The target is a TlpA family protein disulfide reductase from Ruficoccus. The site is made mostly of loops, with a short helical stretch, and mixes aromatic and aliphatic side chains with acidic ones.

Target sequence: MPEITAGIGGQWVNEYWQSKFMQDLSVPMDKALAVVTDEGKTVTLADLAKGNKAVYIDFWASWCGPCMQAMPELKARAAEYSDKGIVFAGVNLEDQAAAAKVGTELDIASTKINWLLETPDFALSDMLNVASIPQVALVAPSGEILWLGHPADPALVDELNKLTAN

Starting design, a 70-residue minibinder: SRYRRIAAGIRRVVREASDPGGGAMPLKQRKWLMRRANNPENISAEEKEYILFLAEQFGVDATELRRLLQ

This is the structural model for those sequences.
Amino acid sequence: MPEITAGIGGQWVNEYWQSKFMQDLSVPMDKALAVVTDEGKTVTLADLAKGNKAVYIDFWASWCGPCMQAMPELKARAAEYSDKGIVFAGVNLEDQAAAAKVGTELDIASTKINWLLETPDFALSDMLNVASIPQVALVAPSGEILWLGHPADPALVDELNKLTAN
Amino acid sequence: SRYRRIAAGIRRVVREASDPGGGAMPLKQRKWLMRRANNPENISAEEKEYILFLAEQFGVDATELRRLLQ
Repeated sequence: MPEITAGIGGQWVNEYWQSKFMQDLSVPMDKALAVVTDEGKTVTLADLAKGNKAVYIDFWASWCGPCMQAMPELKARAAEYSDKGIVFAGVNLEDQAAAAKVGTELDIASTKINWLLETPDFALSDMLNVASIPQVALVAPSGEILWLGHPADPALVDELNKLTAN
Repeated sequence: SRYRRIAAGIRRVVREASDPGGGAMPLKQRKWLMRRANNPENISAEEKEYILFLAEQFGVDATELRRLLQ
């Protein structure tokens, strides 16, 4: 049972730490992510976010069975929300060969999903504190984390609907 | 090349790692391995031993990788 020392700035101390942590959690929007289907080409999250309300980032790997089981839902969400200001990125934690093979099997080329590789040093998923996959982040053009969690969490759809209202 | 084969071997460890005790290889360890696979010419002798330890801990046959890392 944590004892908060009563009285002196308890609310202000909590708000200070929340503000400090939020500043420290800025997404690296300018990091180059390799485009799986076009070797040598990169794109940034800033590029993807331009003109959009948020970037939907799905972190996955081919060795992740639950990730593969969730791919039909990723495709369905991309089909529903891409025209509503949400840009989709599948960010693979492996390599070009693994990501390309899955992308072909899933026919990603027929979708609006950007099929990308994580940075070689894993800067994006590390900054987002992705400890397990599948994991989805919704990130504003500012780099603010709008939502972070498992794609099966119904709160994700709630957030998508809130962002795309109007 | 030998480095490409080392990289492929490490990626196989990441891909094939299984849970000997009820959990999968943690993502942190998989990322650590992948960073080495992405830069195989700069793997230290100590890191080579840890790679092989992880392969055995998670049930991946590392016979060829051990030979390549020697």

In the starting complex, binder helix 1 meets target W63 and D95, while helix 2 runs from target W63 toward F122 and D126. All structures are predicted, and each effect is judged by computation, with nothing measured in a laboratory.

Step 1 introduces Q57H+F58Y, which outperforms the starting design in silico. Both positions lie in binder helix 3, and neither touches the target consistently before or after replacement. The pose shifts, but direct contacts do not explain the gain. Both replacements are carried forward.

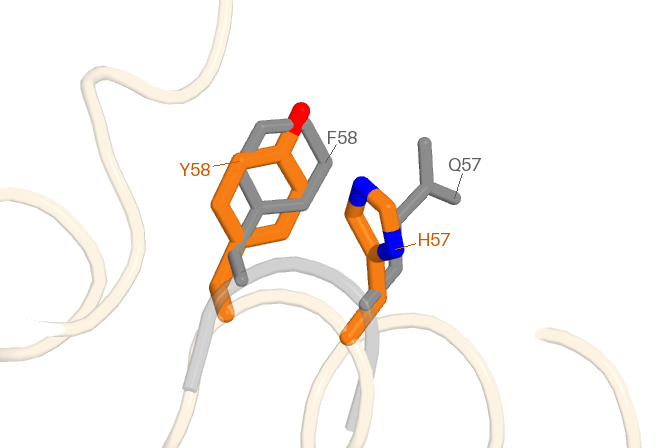
Q57H+F58Y, with old side chains gray and new ones orange; target residues, blue in close-ups, are too distant to appear here. These views use one predicted model apiece and draw its polar contacts as dashes; the discussion ignores those that don't recur across predictions.

Step 2 tries R15A+R30V, and computed binding goes down sharply from the best design so far. Binder R30 in helix 2 rests against target W63, which R15 in helix 1 only grazes. The variant cannot be placed reliably. Valine may be too short to cover the indole ring as arginine does, although the loss of R15 could also contribute.

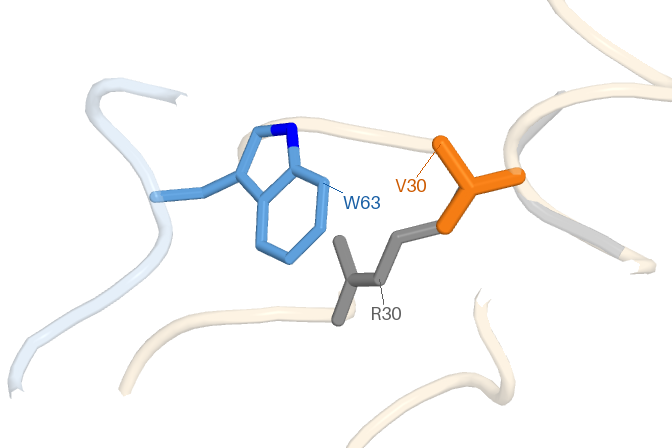
R30V beside target W63, with the variant laid onto the earlier pose.

In step 3, L27M+R30K comes out far behind in the prediction. Binder L27 in helix 2 nestles among target W63, L93, V130, A131 and S132, with R30 also against W63. Both replacements are conservative, yet no dependable complex emerges. Methionine lacks leucine's branch and lysine lacks arginine's flat guanidinium group, so shape may matter beyond hydrophobicity and charge.

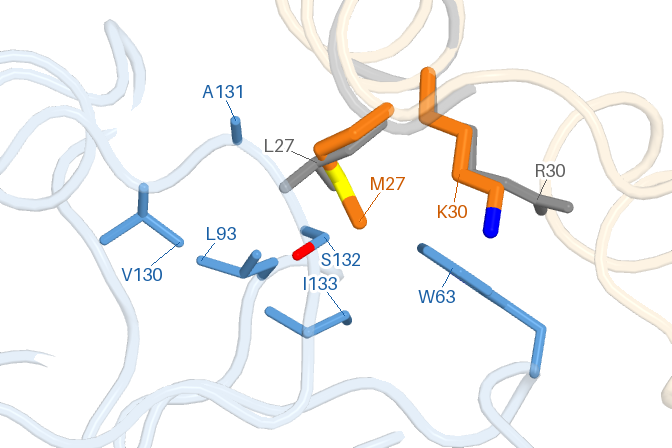
L27M+R30K overlaid on the earlier pose, with target W63, L93 and V130 to I133.

Step 4 makes R15K+R30F, which is predicted to impair binding severely. The original arginines both reach target W63, R15 only lightly, whereas the variant's placement is uncertain. An aromatic ring might seem a natural partner for tryptophan, but phenylalanine does not sustain the interface here, even with the charge at binder position 15 preserved.

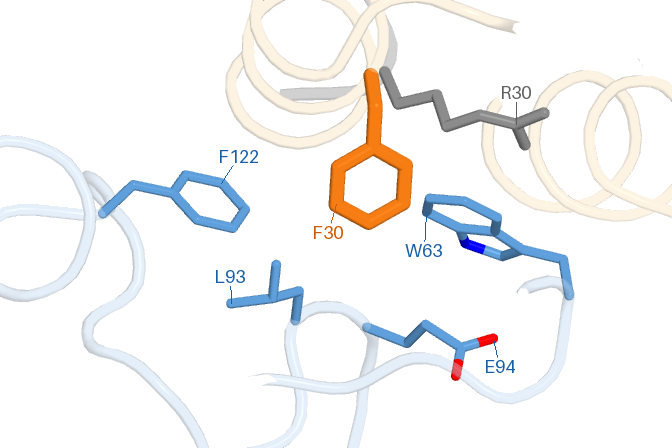
R30F superimposed on the earlier pose, near target W63, L93, E94 and F122.

With V14G+L27Q in step 5, the design underperforms in silico by a wide margin. Binder V14 in helix 1 and L27 both supply nonpolar contact with target W63, and without them the model finds no convincing arrangement. Glycine removes a side chain and may loosen the helix, while glutamine brings a polar amide to a largely nonpolar patch. Either could be responsible.

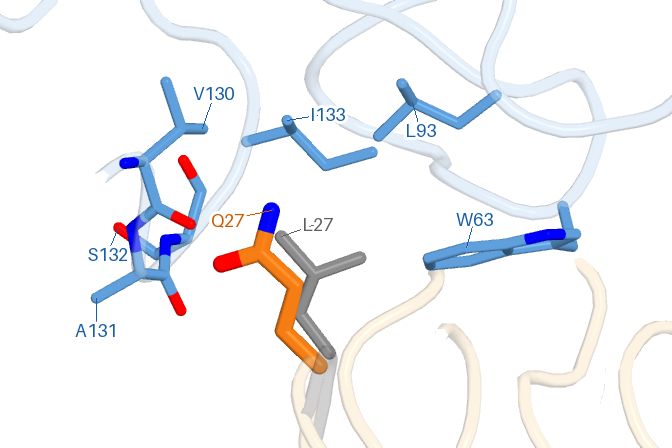
L27Q on the earlier pose, among target W63, L93 and V130 to I133.

Step 6 tests K31Y+R35K, and computed binding drops steeply. In binder helix 2, K31 and R35 each lie against target F122 and form a salt bridge with D126. K31 also hydrogen-bonds to target S125, and R35 to the backbone of D121. The variant has no trustworthy pose, plausibly because tyrosine removes a charge and lysine cannot reproduce arginine's spread of hydrogen bonds.

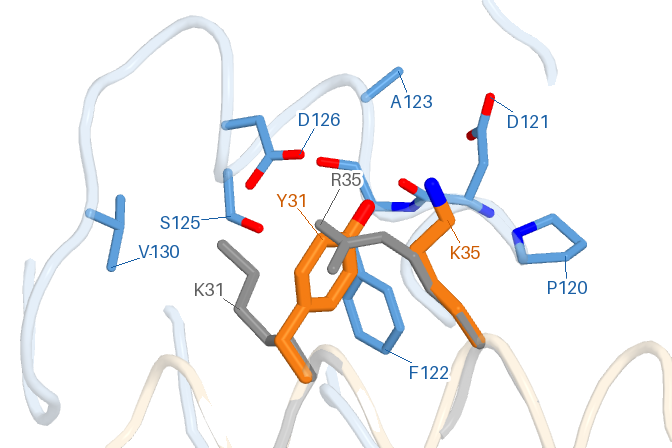
K31Y+R35K laid onto the earlier pose, with target residues including D121, F122, S125 and D126.

Step 7 introduces E47N, which is predicted to improve binding. Neither glutamate nor asparagine at this helix 3 position keeps a contact with the target. Removing a negative charge might suit the acidic site at long range, but no contact confirms this. E47N joins the best design so far.

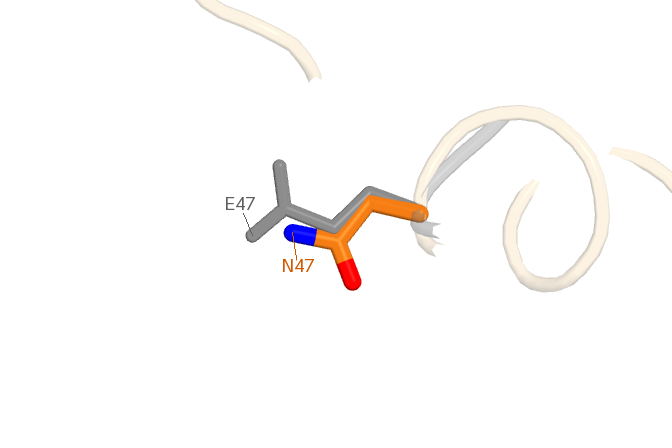
E47N, with no target residue near enough to draw.

In step 8, S18T+R30T falls far behind in the prediction. Binder loop residue S18 has no lasting target contact, whereas T18 reaches target W63, and T30 touches that ring as R30 does. However, binder L27 loses its packing against target W63 and L93. The added contact apparently fails to make up for this disturbance.

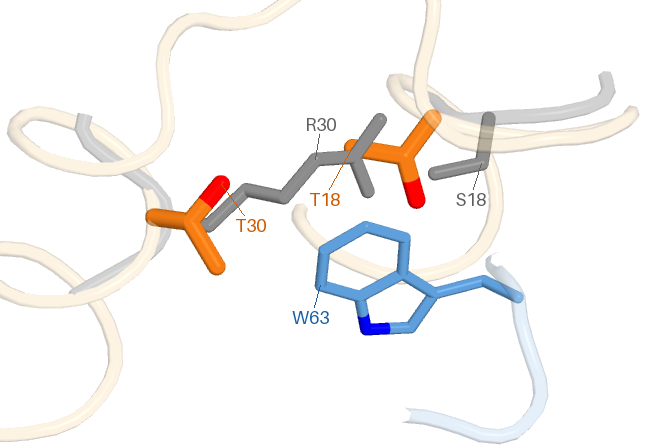
S18T+R30T next to target W63.

Step 9 makes L27I, which strongly underperforms in silico. Leucine fits against target W63, L93 and the V130 to S132 loop, but its isomer leaves the binder without a reliable placement. This lone replacement shows that hydrophobicity is not enough at position 27. Branching closer to the backbone probably spoils the fit or strains the helix.

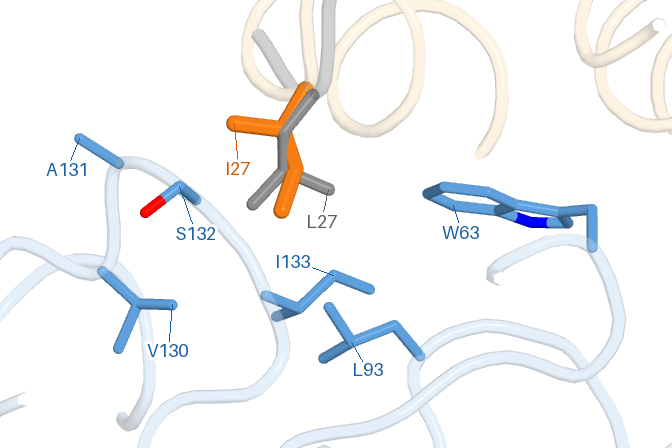
L27I with target W63, L93 and V130 to I133.

Step 10 combines L27N+N38E and is predicted to impair binding greatly. Binder N38 in helix 2 lies against target P120 and hydrogen-bonds to its backbone, a bond that glutamate cannot ordinarily donate. Asparagine at position 27 also seems poorly suited to leucine's place by target W63 and L93. The modelled complex is too uncertain to show new contacts.

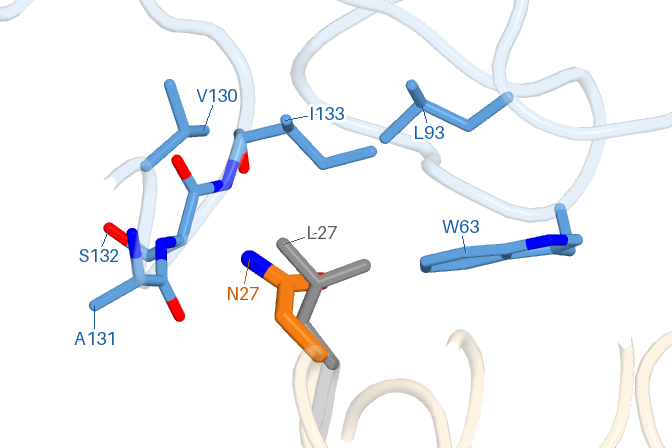
L27N overlaid on the earlier pose, near target W63, L93 and V130 to I133.

With S18A+G23K in step 11, computed binding goes up. These binder loop positions make no persistent target contact in either form, so the contacts leave the gain unexplained. A less flexible loop or the added positive charge could help, but the replacements are not tested separately. Both are retained.

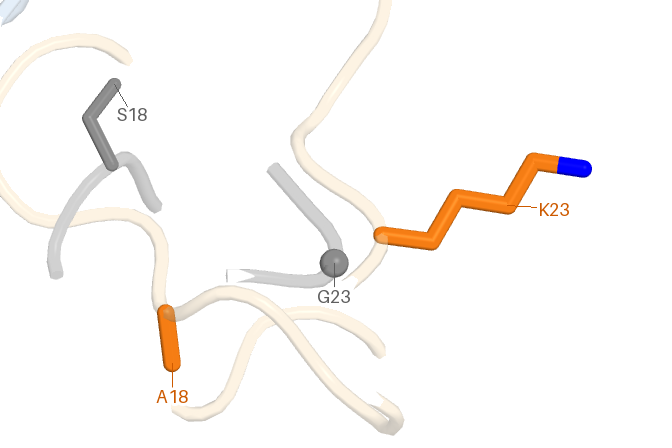
S18A+G23K, with the old binder laid onto the new pose and no target residue within drawing range.

Step 12 tries R36Q+N47A, which comes out behind the best design so far in the prediction. Position 36 in binder helix 2 and position 47 in helix 3 lack stable target contacts before and after. Reduced positive charge is one possible cause, though the contacts offer no explanation. R36 and N47 stay.

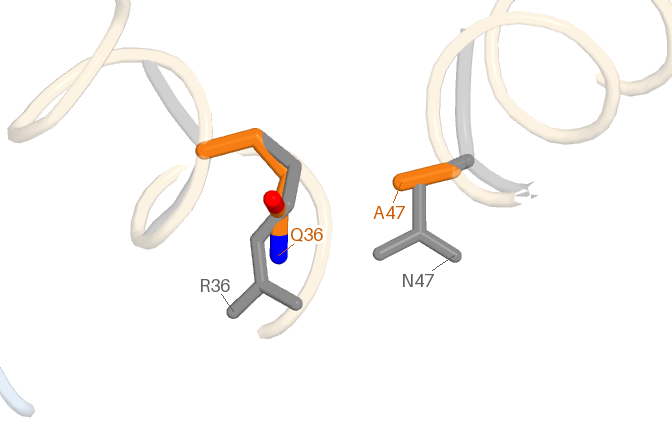
R36Q+N47A, with no target residue close enough to show.

In step 13, R11E+N38F sends computed binding far down. Binder R11 in helix 1 leans on target D95 and forms a salt bridge with it, so glutamate would set like charges together. Phenylalanine cannot make the hydrogen bond from binder N38 to target P120. Either change may explain why the variant has no well-defined pose.

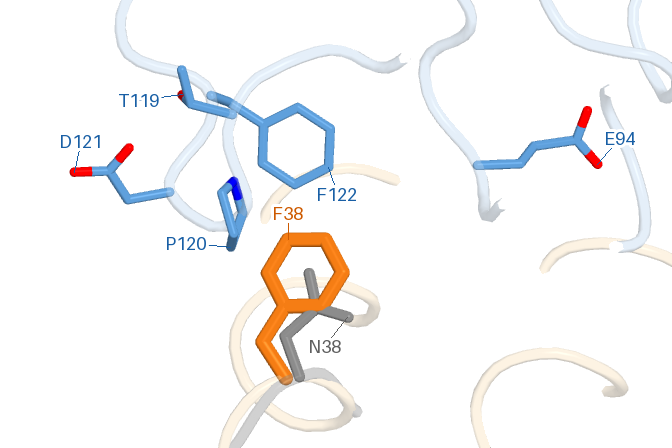
N38F superimposed on the earlier pose, beside target E94 and T119 to F122.

Step 14 tests R30W+N38Y, which underperforms heavily in silico. Bulky rings replace the arginine against target W63 and the asparagine bonded to target P120, and no credible complex results. They may fit poorly where a flexible chain and a small amide sit, although their separate effects are unknown.

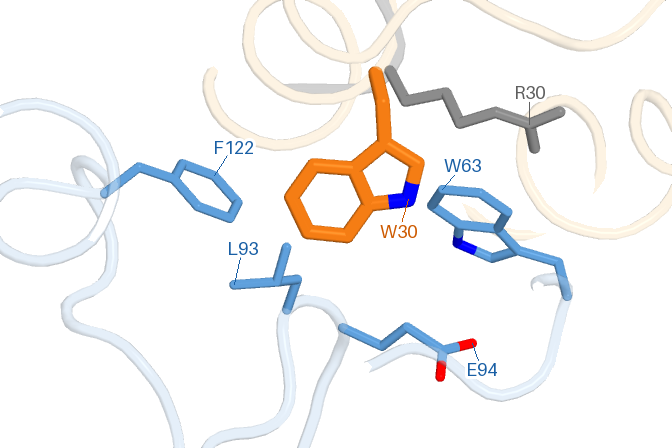
R30W on the earlier pose, with target W63, L93, E94 and F122.

Step 15 introduces R11L, which is predicted to impair binding substantially. Leucine offers nonpolar bulk but cannot keep arginine's salt bridge to target D95, and the binder's placement becomes unreliable. Because this replacement stands alone, it suggests that losing the charge pair is costly even without the reversal made by R11E.

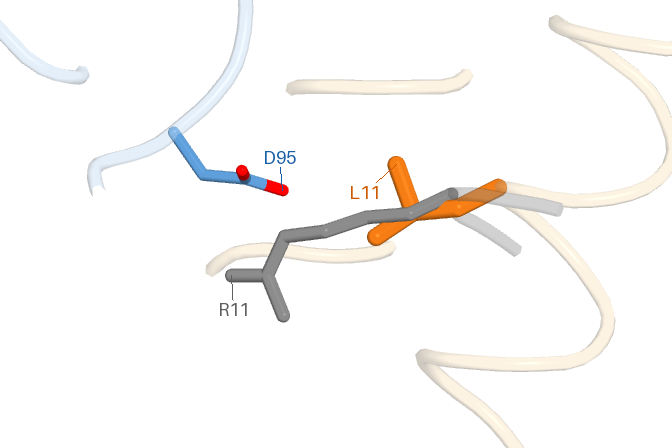
R11L beside target D95.

In step 16, R15D+M34S comes out far behind in the prediction. Binder M34 in helix 2 lies across target E94 and F122, while R15 brushes target W63. The variant cannot be positioned with confidence. Serine probably leaves a gap where methionine sits, and aspartate adds negative charge near an acidic site.

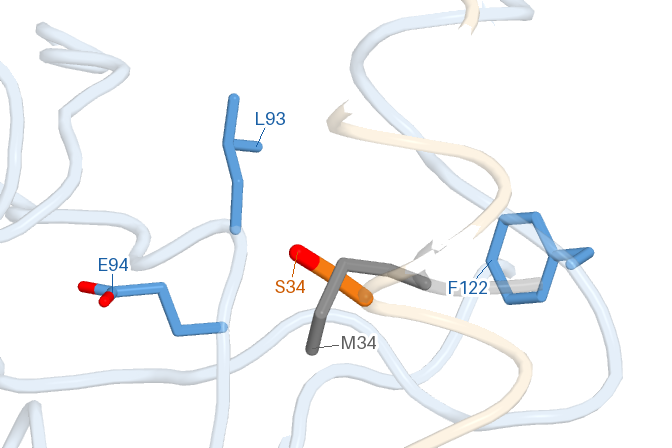
M34S with target L93, E94 and F122.

The best design overall is that of step 11, which carries S18A+G23K+E47N+Q57H+F58Y. It far outperforms the start in silico, and its interface is predicted with confidence.

Final sequence: SRYRRIAAGIRRVVREAADPGGKAMPLKQRKWLMRRANNPENISAENKEYILFLAEHYGVDATELRRLLQ

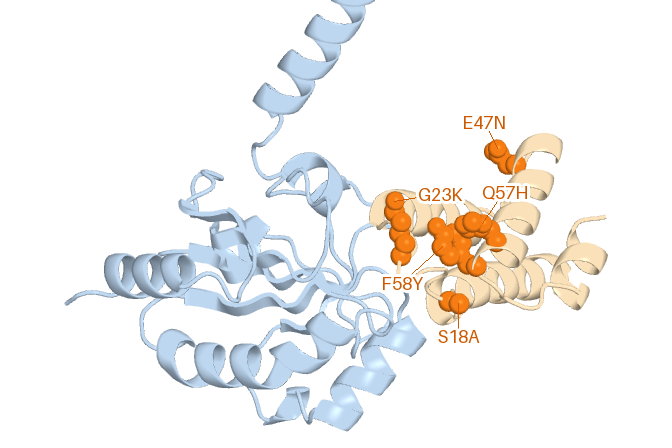
The whole final complex, with the target pale blue, the binder pale orange and side chains that differ from the start as orange spheres.

For this target, the predictions favor a binder with closely fitted nonpolar packing flanked by positive side chains. The clearest preferences, each supported by a lone replacement, are leucine at binder position 27, against target W63, L93 and V130 to S132, and arginine at position 11, paired with target D95. Combined replacements suggest also keeping nonpolar V14 and long, flat-tipped R30 against target W63, and flexible M34 against target E94 and F122. They likewise support basic K31 and R35 by target F122 and D126, and the small amide of N38 at the backbone of target P120.

The predictions disfavor reshaping binder position 27 or removing the charge at position 11. Every variant that replaces R30 or N38 also fares much worse, though always alongside another change, and even conservative replacements at the interface can be costly. All the computed gains arise in the binder's loop and helix 3, at positions with no steady target contact, although such positions do not guarantee a gain. The favored design keeps its contacting side chains and varies the framework around them.